Biochemist: How does a binder grip a patch that offers mostly greasy side chains and bare backbone? The target is inosine-5'-monophosphate dehydrogenase: MKKREPISHIMTKSVVTVNENDDLRKVVEKLKKHNIRHIPVIRNKEVIGIISRTDINRLTFGALFEGQEGADEAILDMLTIAQVMTAKPKTISSTTIIRDSAEIFVKEEFHALPVVDNGELKGIVTTTDILRYFLEQYD

The starting design is an 83-residue minibinder: SKKIENLLKKLKEVAERQKKDKKKYEESFFIVIAAVKLYELGIFSKEEAIKYLEKELEEVKTEGYSKEFEEAVEKILEAVKSQ

This is the structural model for those sequences.
Amino acid sequence: MKKREPISHIMTKSVVTVNENDDLRKVVEKLKKHNIRHIPVIRNKEVIGIISRTDINRLTFGALFEGQEGADEAILDMLTIAQVMTAKPKTISSTTIIRDSAEIFVKEEFHALPVVDNGELKGIVTTTDILRYFLEQYD
Amino acid sequence: SKKIENLLKKLKEVAERQKKDKKKYEESFFIVIAAVKLYELGIFSKEEAIKYLEKELEEVKTEGYSKEFEEAVEKILEAVKSQ
């Protein structure tokens, strides 16, 4: 096992994002289109929040991702991204060691971390990315 | 609440019985249930929920909805006000 391998080796570098002023429906569209579960919220190039499918499902009747949207779309029309997002999410740098990132996930209830260098989003890493990396070490 | 939950079930039933303009009634029901859900979750204050319900009741009064549907919406509004 490589004890000092950086998170940049396993992170997703082409990060799908939304802007703080986007319609909340755009969040749902991007989560579906890209088959992702977490999306960072950007203001002036800064990561100010993160939204998950679970966040949306908690606030709705849970039909949006199954194509039965009726009342859920009414809810989305009544809400802003700021009202839904987890504000000021924890972030890590691209040089953070994979093991240290794993320890953050062990201690916290969230499942994705934006990777930020010098105030700029560089990637995103999930608990699945960490688990995949660890499984590969047992070969 | 149980009272509001029962009133929402009644509103849904009234909407589903409409032979004309089914989409209009369905959309109105979705607005009402959305406002109530956001209120119950604490996302909307009581005042915000009332504002959305009053706006929808005004639409219902002026746009040719059945009297039964109008009365069902009004009962939900009054139940929220009394919380």
């Amino acid at each position: 096992m490589k004890k000092r391998e950086p998170i940049s080796h396993i992170m997703t570098k082409s990060v799908v994002t939304v802007n703080e002023n986007d319609d909340l429906r755009k969040v749902v569209e991007k989560l579906k289109k890209h088959n992702i579960r977490h999306i960072p919220v950007i203001r002036n190039k800064e990561v100010i929040g993160i939204i998950s499918r679970t966040d949306i499902n908690r606030l709705t009747f849970g039909a949006l991702f199954e194509g039965q949207e009726g009342a859920d779309e009414a809810i989305l029309d009544m809400l802003t991204i700021a009202q839904v997002m987890t504000a000021k999410p924890k972030t890590i740098s691209s040089t953070t060691i994979i093991r240290d990132s794993a320890e953050i996930f062990v201690k916290e209830e969230f499942h994705a971390l934006p990777v930020v260098d010098n105030g700029e989003l560089k990637g995103i890493v999930t608990t699945t990315d960490i688990l995949r990396y660890f499984l590969e070490q047992y070969d | 609440s149980k009272k509001i939950e029962n009133l929402l079930k009644k509103l849904k039933e009234v909407a589903e019985r409409q032979k004309k303009d089914k989409k209009k009634y369905e959309e109105s029901f979705f607005i009402v249930i959305a406002a109530v859900k956001l209120y119950e979750l604490g996302i909307f204050s009581k005042e915000e929920a009332i504002k959305y319900l009053e706006k929808e009741l005004e639409e219902v009064k002026t746009e040719g909805y059945s009297k039964e549907f109008e009365e069902a919406v009004e009962k939900i509004l009054e139940a929220v006000k009394s919380q």

Structural biologist: Mainly through its second helix, which lies across target L59, F61, I75 and M78 and reaches the small target residues G70, A71 and A74. The structures and outcomes here are all computed, from assessments of predicted interfaces, rather than measured. Substitutions are always in the binder, and each candidate is compared with the parent, the best design so far.

Biochemist: Choose one label for K10R, F30N and Y65F: beneficial, detrimental or neutral.

Structural biologist: Strongly beneficial in the prediction, so this becomes the parent. Binder N30 sits against target G70 and A71, as the phenylalanine did, while positions 10 and 65 make no lasting contact. A compact amide may suit that backbone-rich surface better than a ring, though the three effects can't be separated.

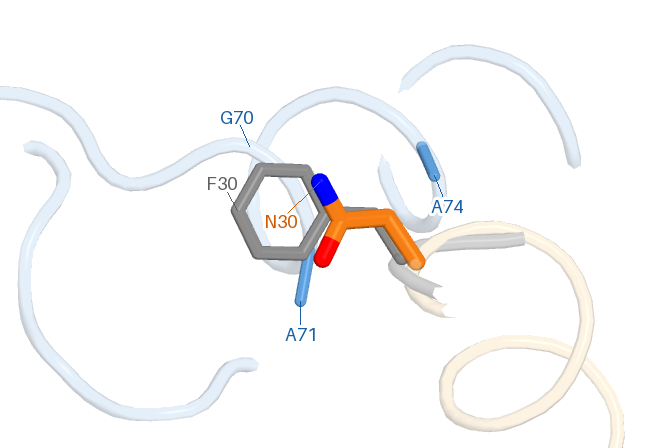
F30N beside target G70, A71 and A74, with the old side chain gray, the new one orange and target residues blue. These views use one predicted model apiece and draw its polar contacts as dashes; only those that persist from model to model count as bonds in the text.

Biochemist: Tell me what N30Q, K37M and Y52F do to affinity.

Structural biologist: They lower predicted affinity sharply. Binder Q30 and F52 keep their partners, but M37, still against target F61, trades target T60 and I75 for L64. Binder L41 and I43 also lose target L59. New contacts, binder L8 with target F65 and a hydrogen bond from binder E48 to target Q83, apparently don't compensate.

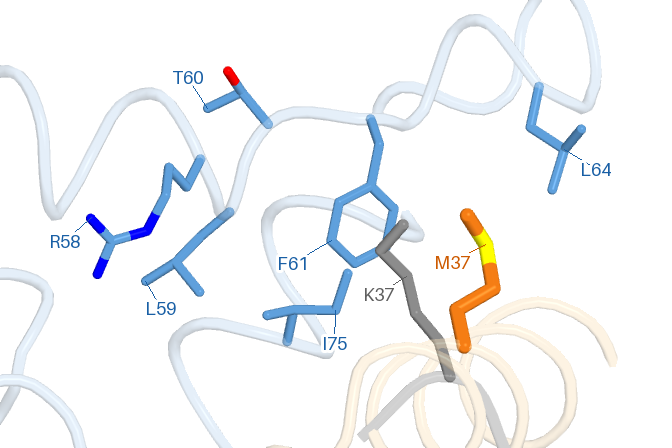
K37M near target L59, T60, F61, L64 and I75.

Biochemist: Assume I33S, A34R and A35E are introduced. Is binding predicted to drop?

Structural biologist: Yes, steeply, and the binder can't be placed reliably. In the parent, binder A34 nestles among target A74, I75 and M78, and binder I33 meets target F61. Charged and polar groups probably suit this nonpolar surface poorly.

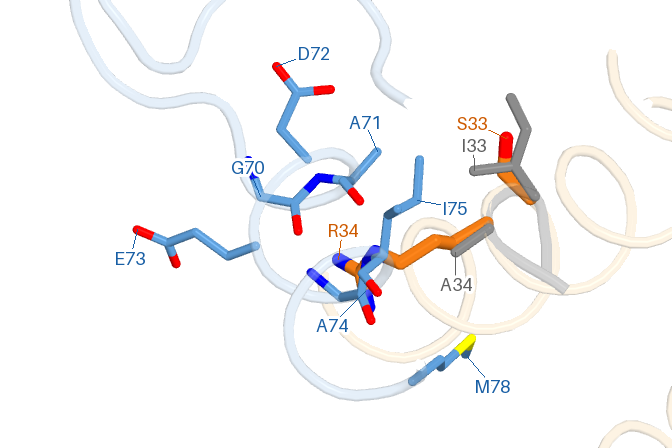
A34R and I33S laid onto the parent's pose, near target A71, A74, I75 and M78.

Biochemist: Which label fits A34R, F44L and Y52F?

Structural biologist: Severely detrimental, as modelled, again without a dependable bound arrangement. All three parent residues touch target M78. A34R is shared with the previous candidate, which suggests that arginine is too large for the alanine's space.

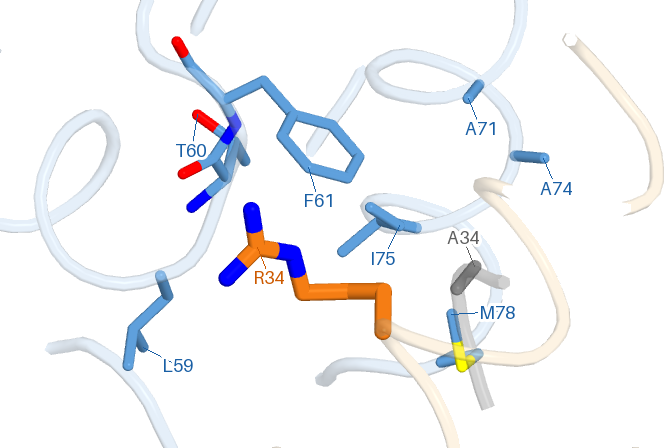
A34R with target F61, A74, I75 and M78.

Biochemist: What do K2R, K37H and E56A do to affinity?

Structural biologist: They raise computed affinity, and all three carry forward. Binder H37 keeps the lysine's contacts with target F61 and I75, gives up target T60, and hydrogen-bonds to the backbone of target L59. Imidazole offers both a flat packing face and a polar edge. That plausibly explains the gain, since binder positions 2 and 56 have no stable target partner, but K37H isn't tested alone.

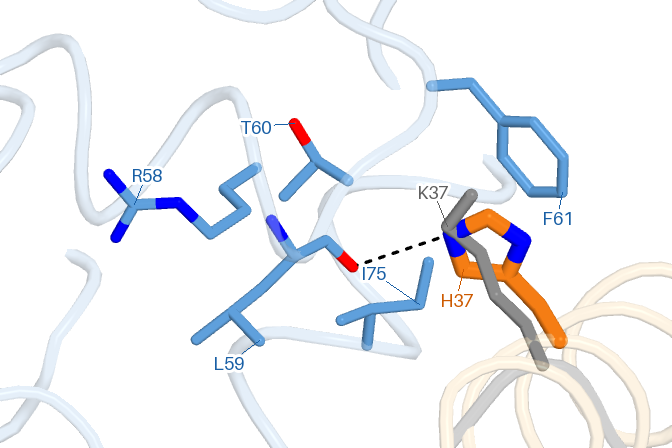
K37H beside target L59, T60, F61 and I75.

Biochemist: With N30F, I33L and H37R, is binding predicted to drop?

Structural biologist: Yes, it's predicted to drop. Binder F30 still meets target G70 and A71, and L33 adds target F65 and A71 to its contact with F61. Binder R37 bonds to the backbone of target T60 instead of L59. The extra packing may not repay the loss of the asparagine and histidine.

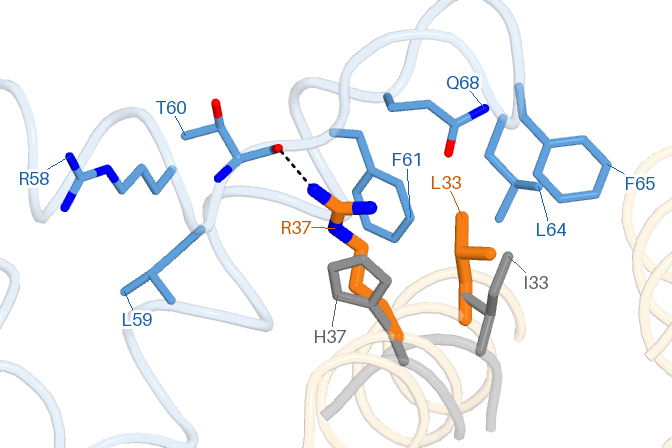
H37R and I33L near target L59, T60, F61 and F65.

Biochemist: Are R10K, E26I and E27R beneficial, detrimental or neutral?

Structural biologist: About neutral by prediction, so the parent stays. None of these positions engages the target consistently before or after, which may be why even a charge reversal makes little difference.

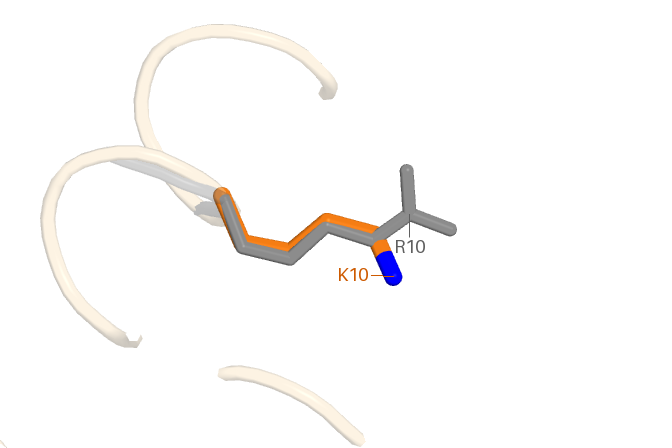
R10K, with no target residue close enough to be drawn.

Biochemist: Tell me how I31M, A34M and I43M affect affinity.

Structural biologist: Expected affinity falls a long way, and the binding mode becomes uncertain. In the parent, binder I31 touches target M78 and binder I43 touches target L59. Methionine is nonpolar, so if position 34 is responsible, bulk alone may be enough to disturb the fit against target A74, I75 and M78.

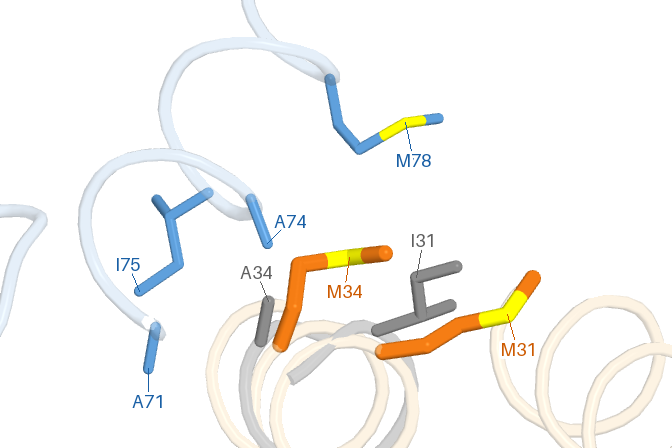
A34M and I31M beside target A71, A74, I75 and M78.

Biochemist: Suppose I33M, A35V and H37W go in. Does predicted binding drop?

Structural biologist: Yes, greatly, with no trustworthy placement to inspect. The parent's I33 and H37 both lean on target F61. Tryptophan may be too big to fit there while reproducing histidine's bond to target L59, although the other substitutions could contribute.

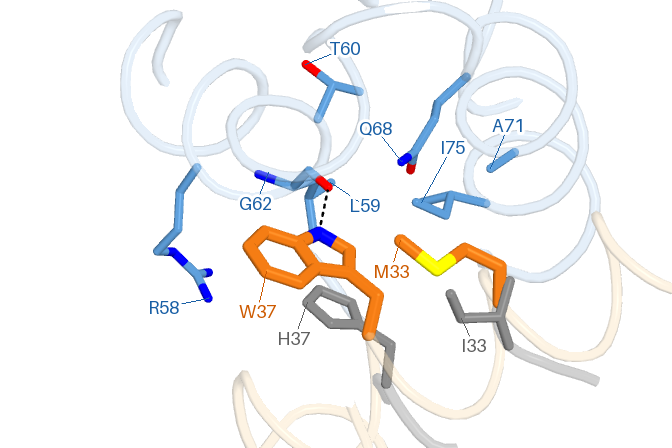
H37W and I33M near target L59, T60, A71 and I75.

Biochemist: Give me a label for A35L, F44L and Y52V.

Structural biologist: Detrimental, according to the prediction. Binder L35 makes fuller contact with target M78 than alanine did, but L44 and V52 no longer hold that methionine, and binder L38 loses target I75. Removing both aromatic rings seems to cost more than the added packing returns.

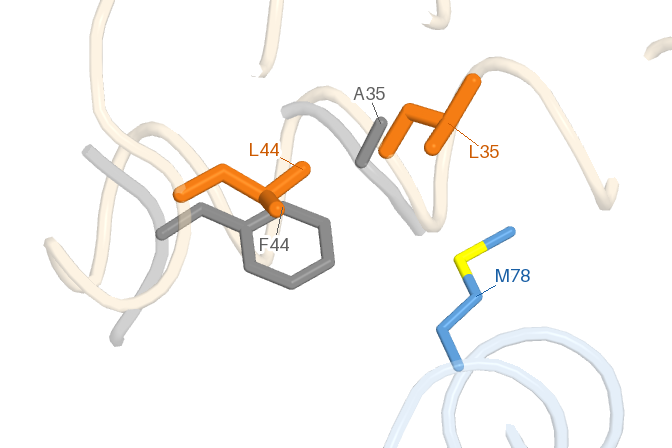
A35L and F44L with target M78.

Biochemist: What happens to affinity with A35W, H37F and L38Y?

Structural biologist: Modelled affinity is much lower, and no convincing complex emerges. Phenylalanine can't make histidine's side-chain hydrogen bond. The parent's L38 fits against target I75, M78 and L79, where new rings at binder positions 35 and 38 could cause crowding.

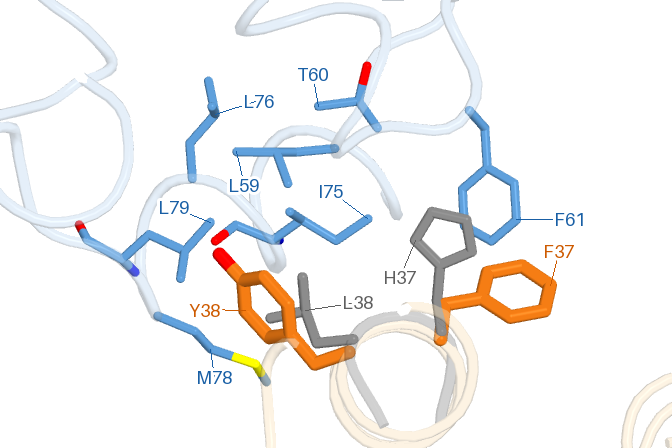
H37F and L38Y laid onto the parent's pose, near target L59, F61, I75, M78 and L79.

Biochemist: Assume A34V, L38V and L41P. Is binding expected to drop?

Structural biologist: Yes, a large drop is predicted, and the binder's position is unresolved. Valine adds a branch at 34 and shortens the reach at 38, while proline replaces a leucine that contacts target L59. Both residue types are poorer helix formers, especially proline, so the binding helix itself may suffer.

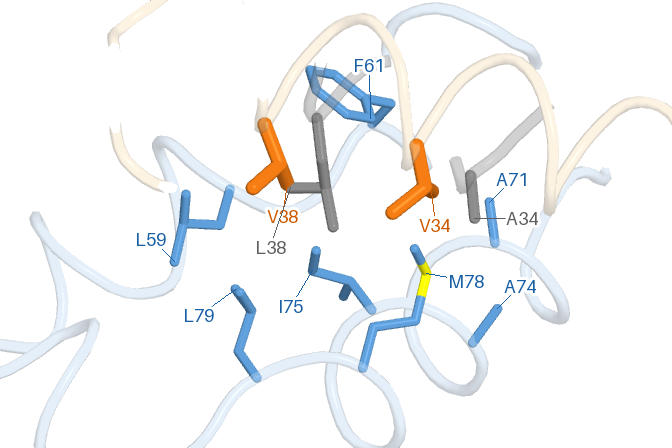
A34V and L38V beside target A74, I75, M78 and L79.

Biochemist: How would you label I43A, F44L and Y52H?

Structural biologist: Beneficial in the prediction, making this the new parent. Binder H52 preserves the contact with target M78. Binder A43 only grazes target L59, L79 and Q83, and binder L44 just brushes target M78 and L79. These lighter contacts don't explain the improvement.

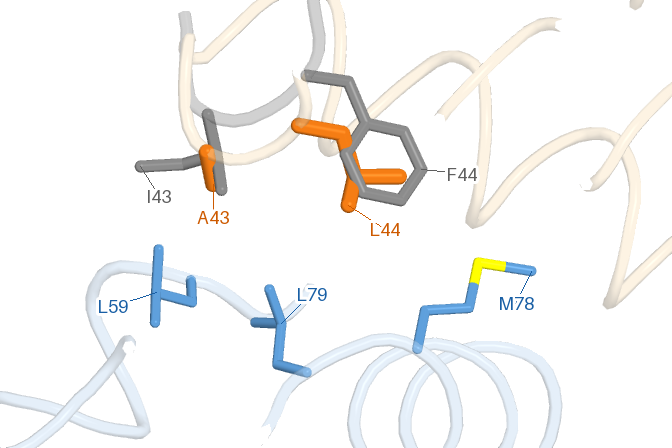
I43A and F44L near target L59, M78 and L79.

Biochemist: Tell me what N30S, A43F and E48R do to affinity.

Structural biologist: They lower computed affinity, despite new hydrogen bonds from binder S30 to the backbone of target A71 and from the backbone of binder F43 to target Q83. Binder R48, like the glutamate, only skims that glutamine. The F43 ring rests against target L59 and L79 while binder L41 loses L59, so it may simply displace an existing contact.

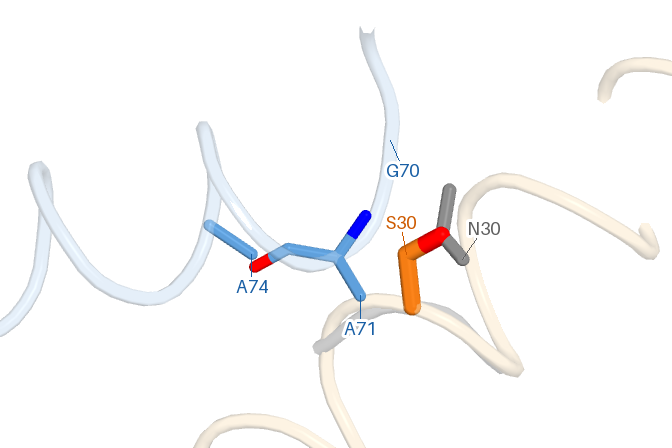
N30S beside target G70, A71 and A74.

Biochemist: If N30M, L44F and E48K are introduced, does predicted binding fall?

Structural biologist: Yes, by a wide margin, and the contacts don't show why. Binder M30 stays against target G70 and A71, F44 regains fuller contact with target M78, and K48 lightly touches target M78 and Q83. Binder H37 even gains a bond to the backbone of target T60. Losing N30 is one possible cause.

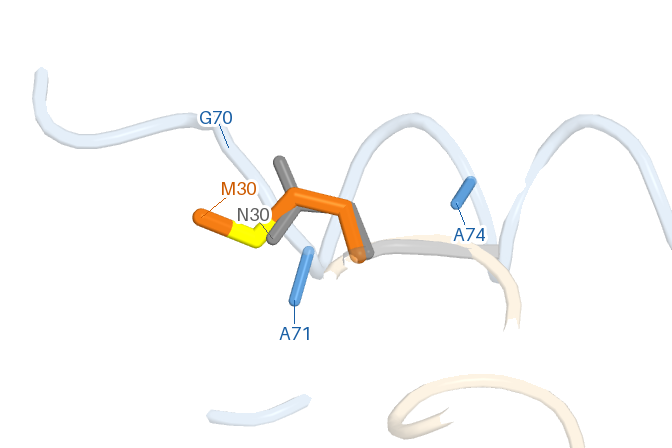
N30M beside target G70, A71 and A74.

Biochemist: Choose a label for N30L, L38W and L41I.

Structural biologist: Highly detrimental, as predicted, with no reliable docked structure. Tryptophan may overfill the leucine's place against target I75, M78 and L79, but the candidate also loses N30 and reshapes a side chain that meets target L59.

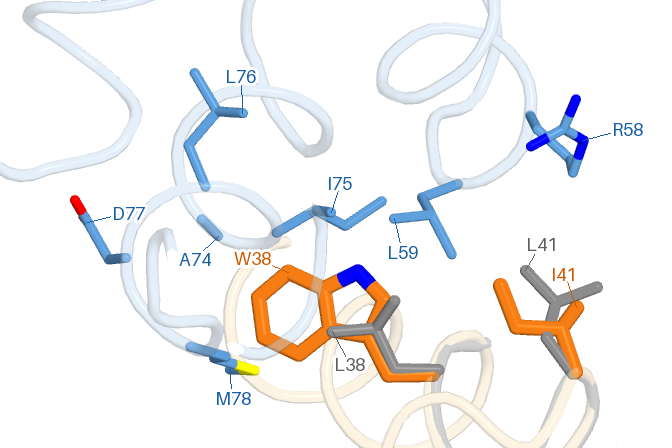
L38W and L41I laid onto the parent's pose, near target L59, A74, I75 and M78.

Biochemist: Which design comes out best overall?

Structural biologist: The one carrying K2R, K10R, F30N, K37H, I43A, F44L, Y52H, E56A and Y65F. It is predicted to bind far better than the start, with a confidently modelled interface: SRKIENLLKRLKEVAERQKKDKKKYEESFNIVIAAVHLYELGALSKEEAIKHLEKALEEVKTEGFSKEFEEAVEKILEAVKSQ

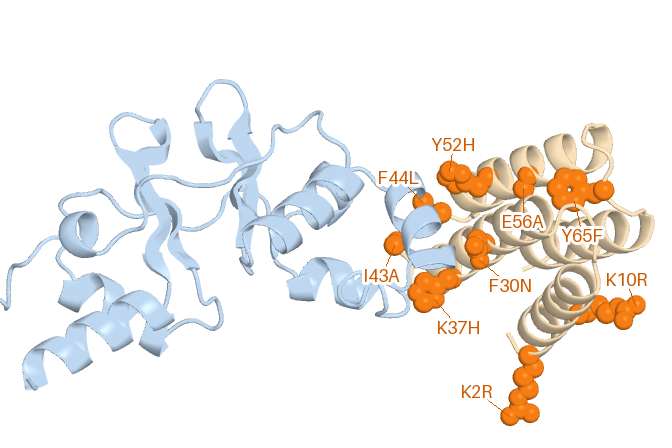
The final complex, with the target pale blue, the binder pale orange and side chains that differ from the start as orange spheres.

Biochemist: So what does this target want from a binder?

Structural biologist: The predictions favor a closely fitting nonpolar helix face: binder I33 against target F61, A34 against target A74, I75 and M78, L38 against target I75, M78 and L79, and L41 against target L59. Binder I31, A35 and H52 complete the surroundings of target M78. Two compact polar residues accompany that face, asparagine at 30 over target G70 and A71, and histidine at 37 bonding to the backbone of target L59. Binder loop positions 43 and 44 tolerate smaller side chains, at least alongside H52.

The predictions argue against enlarging A34, replacing L38 with valine or an aromatic, exchanging N30, putting methionine, arginine or a bigger ring at 37, or placing proline in the helix. Because the substitutions come in groups, each of these preferences remains an inference.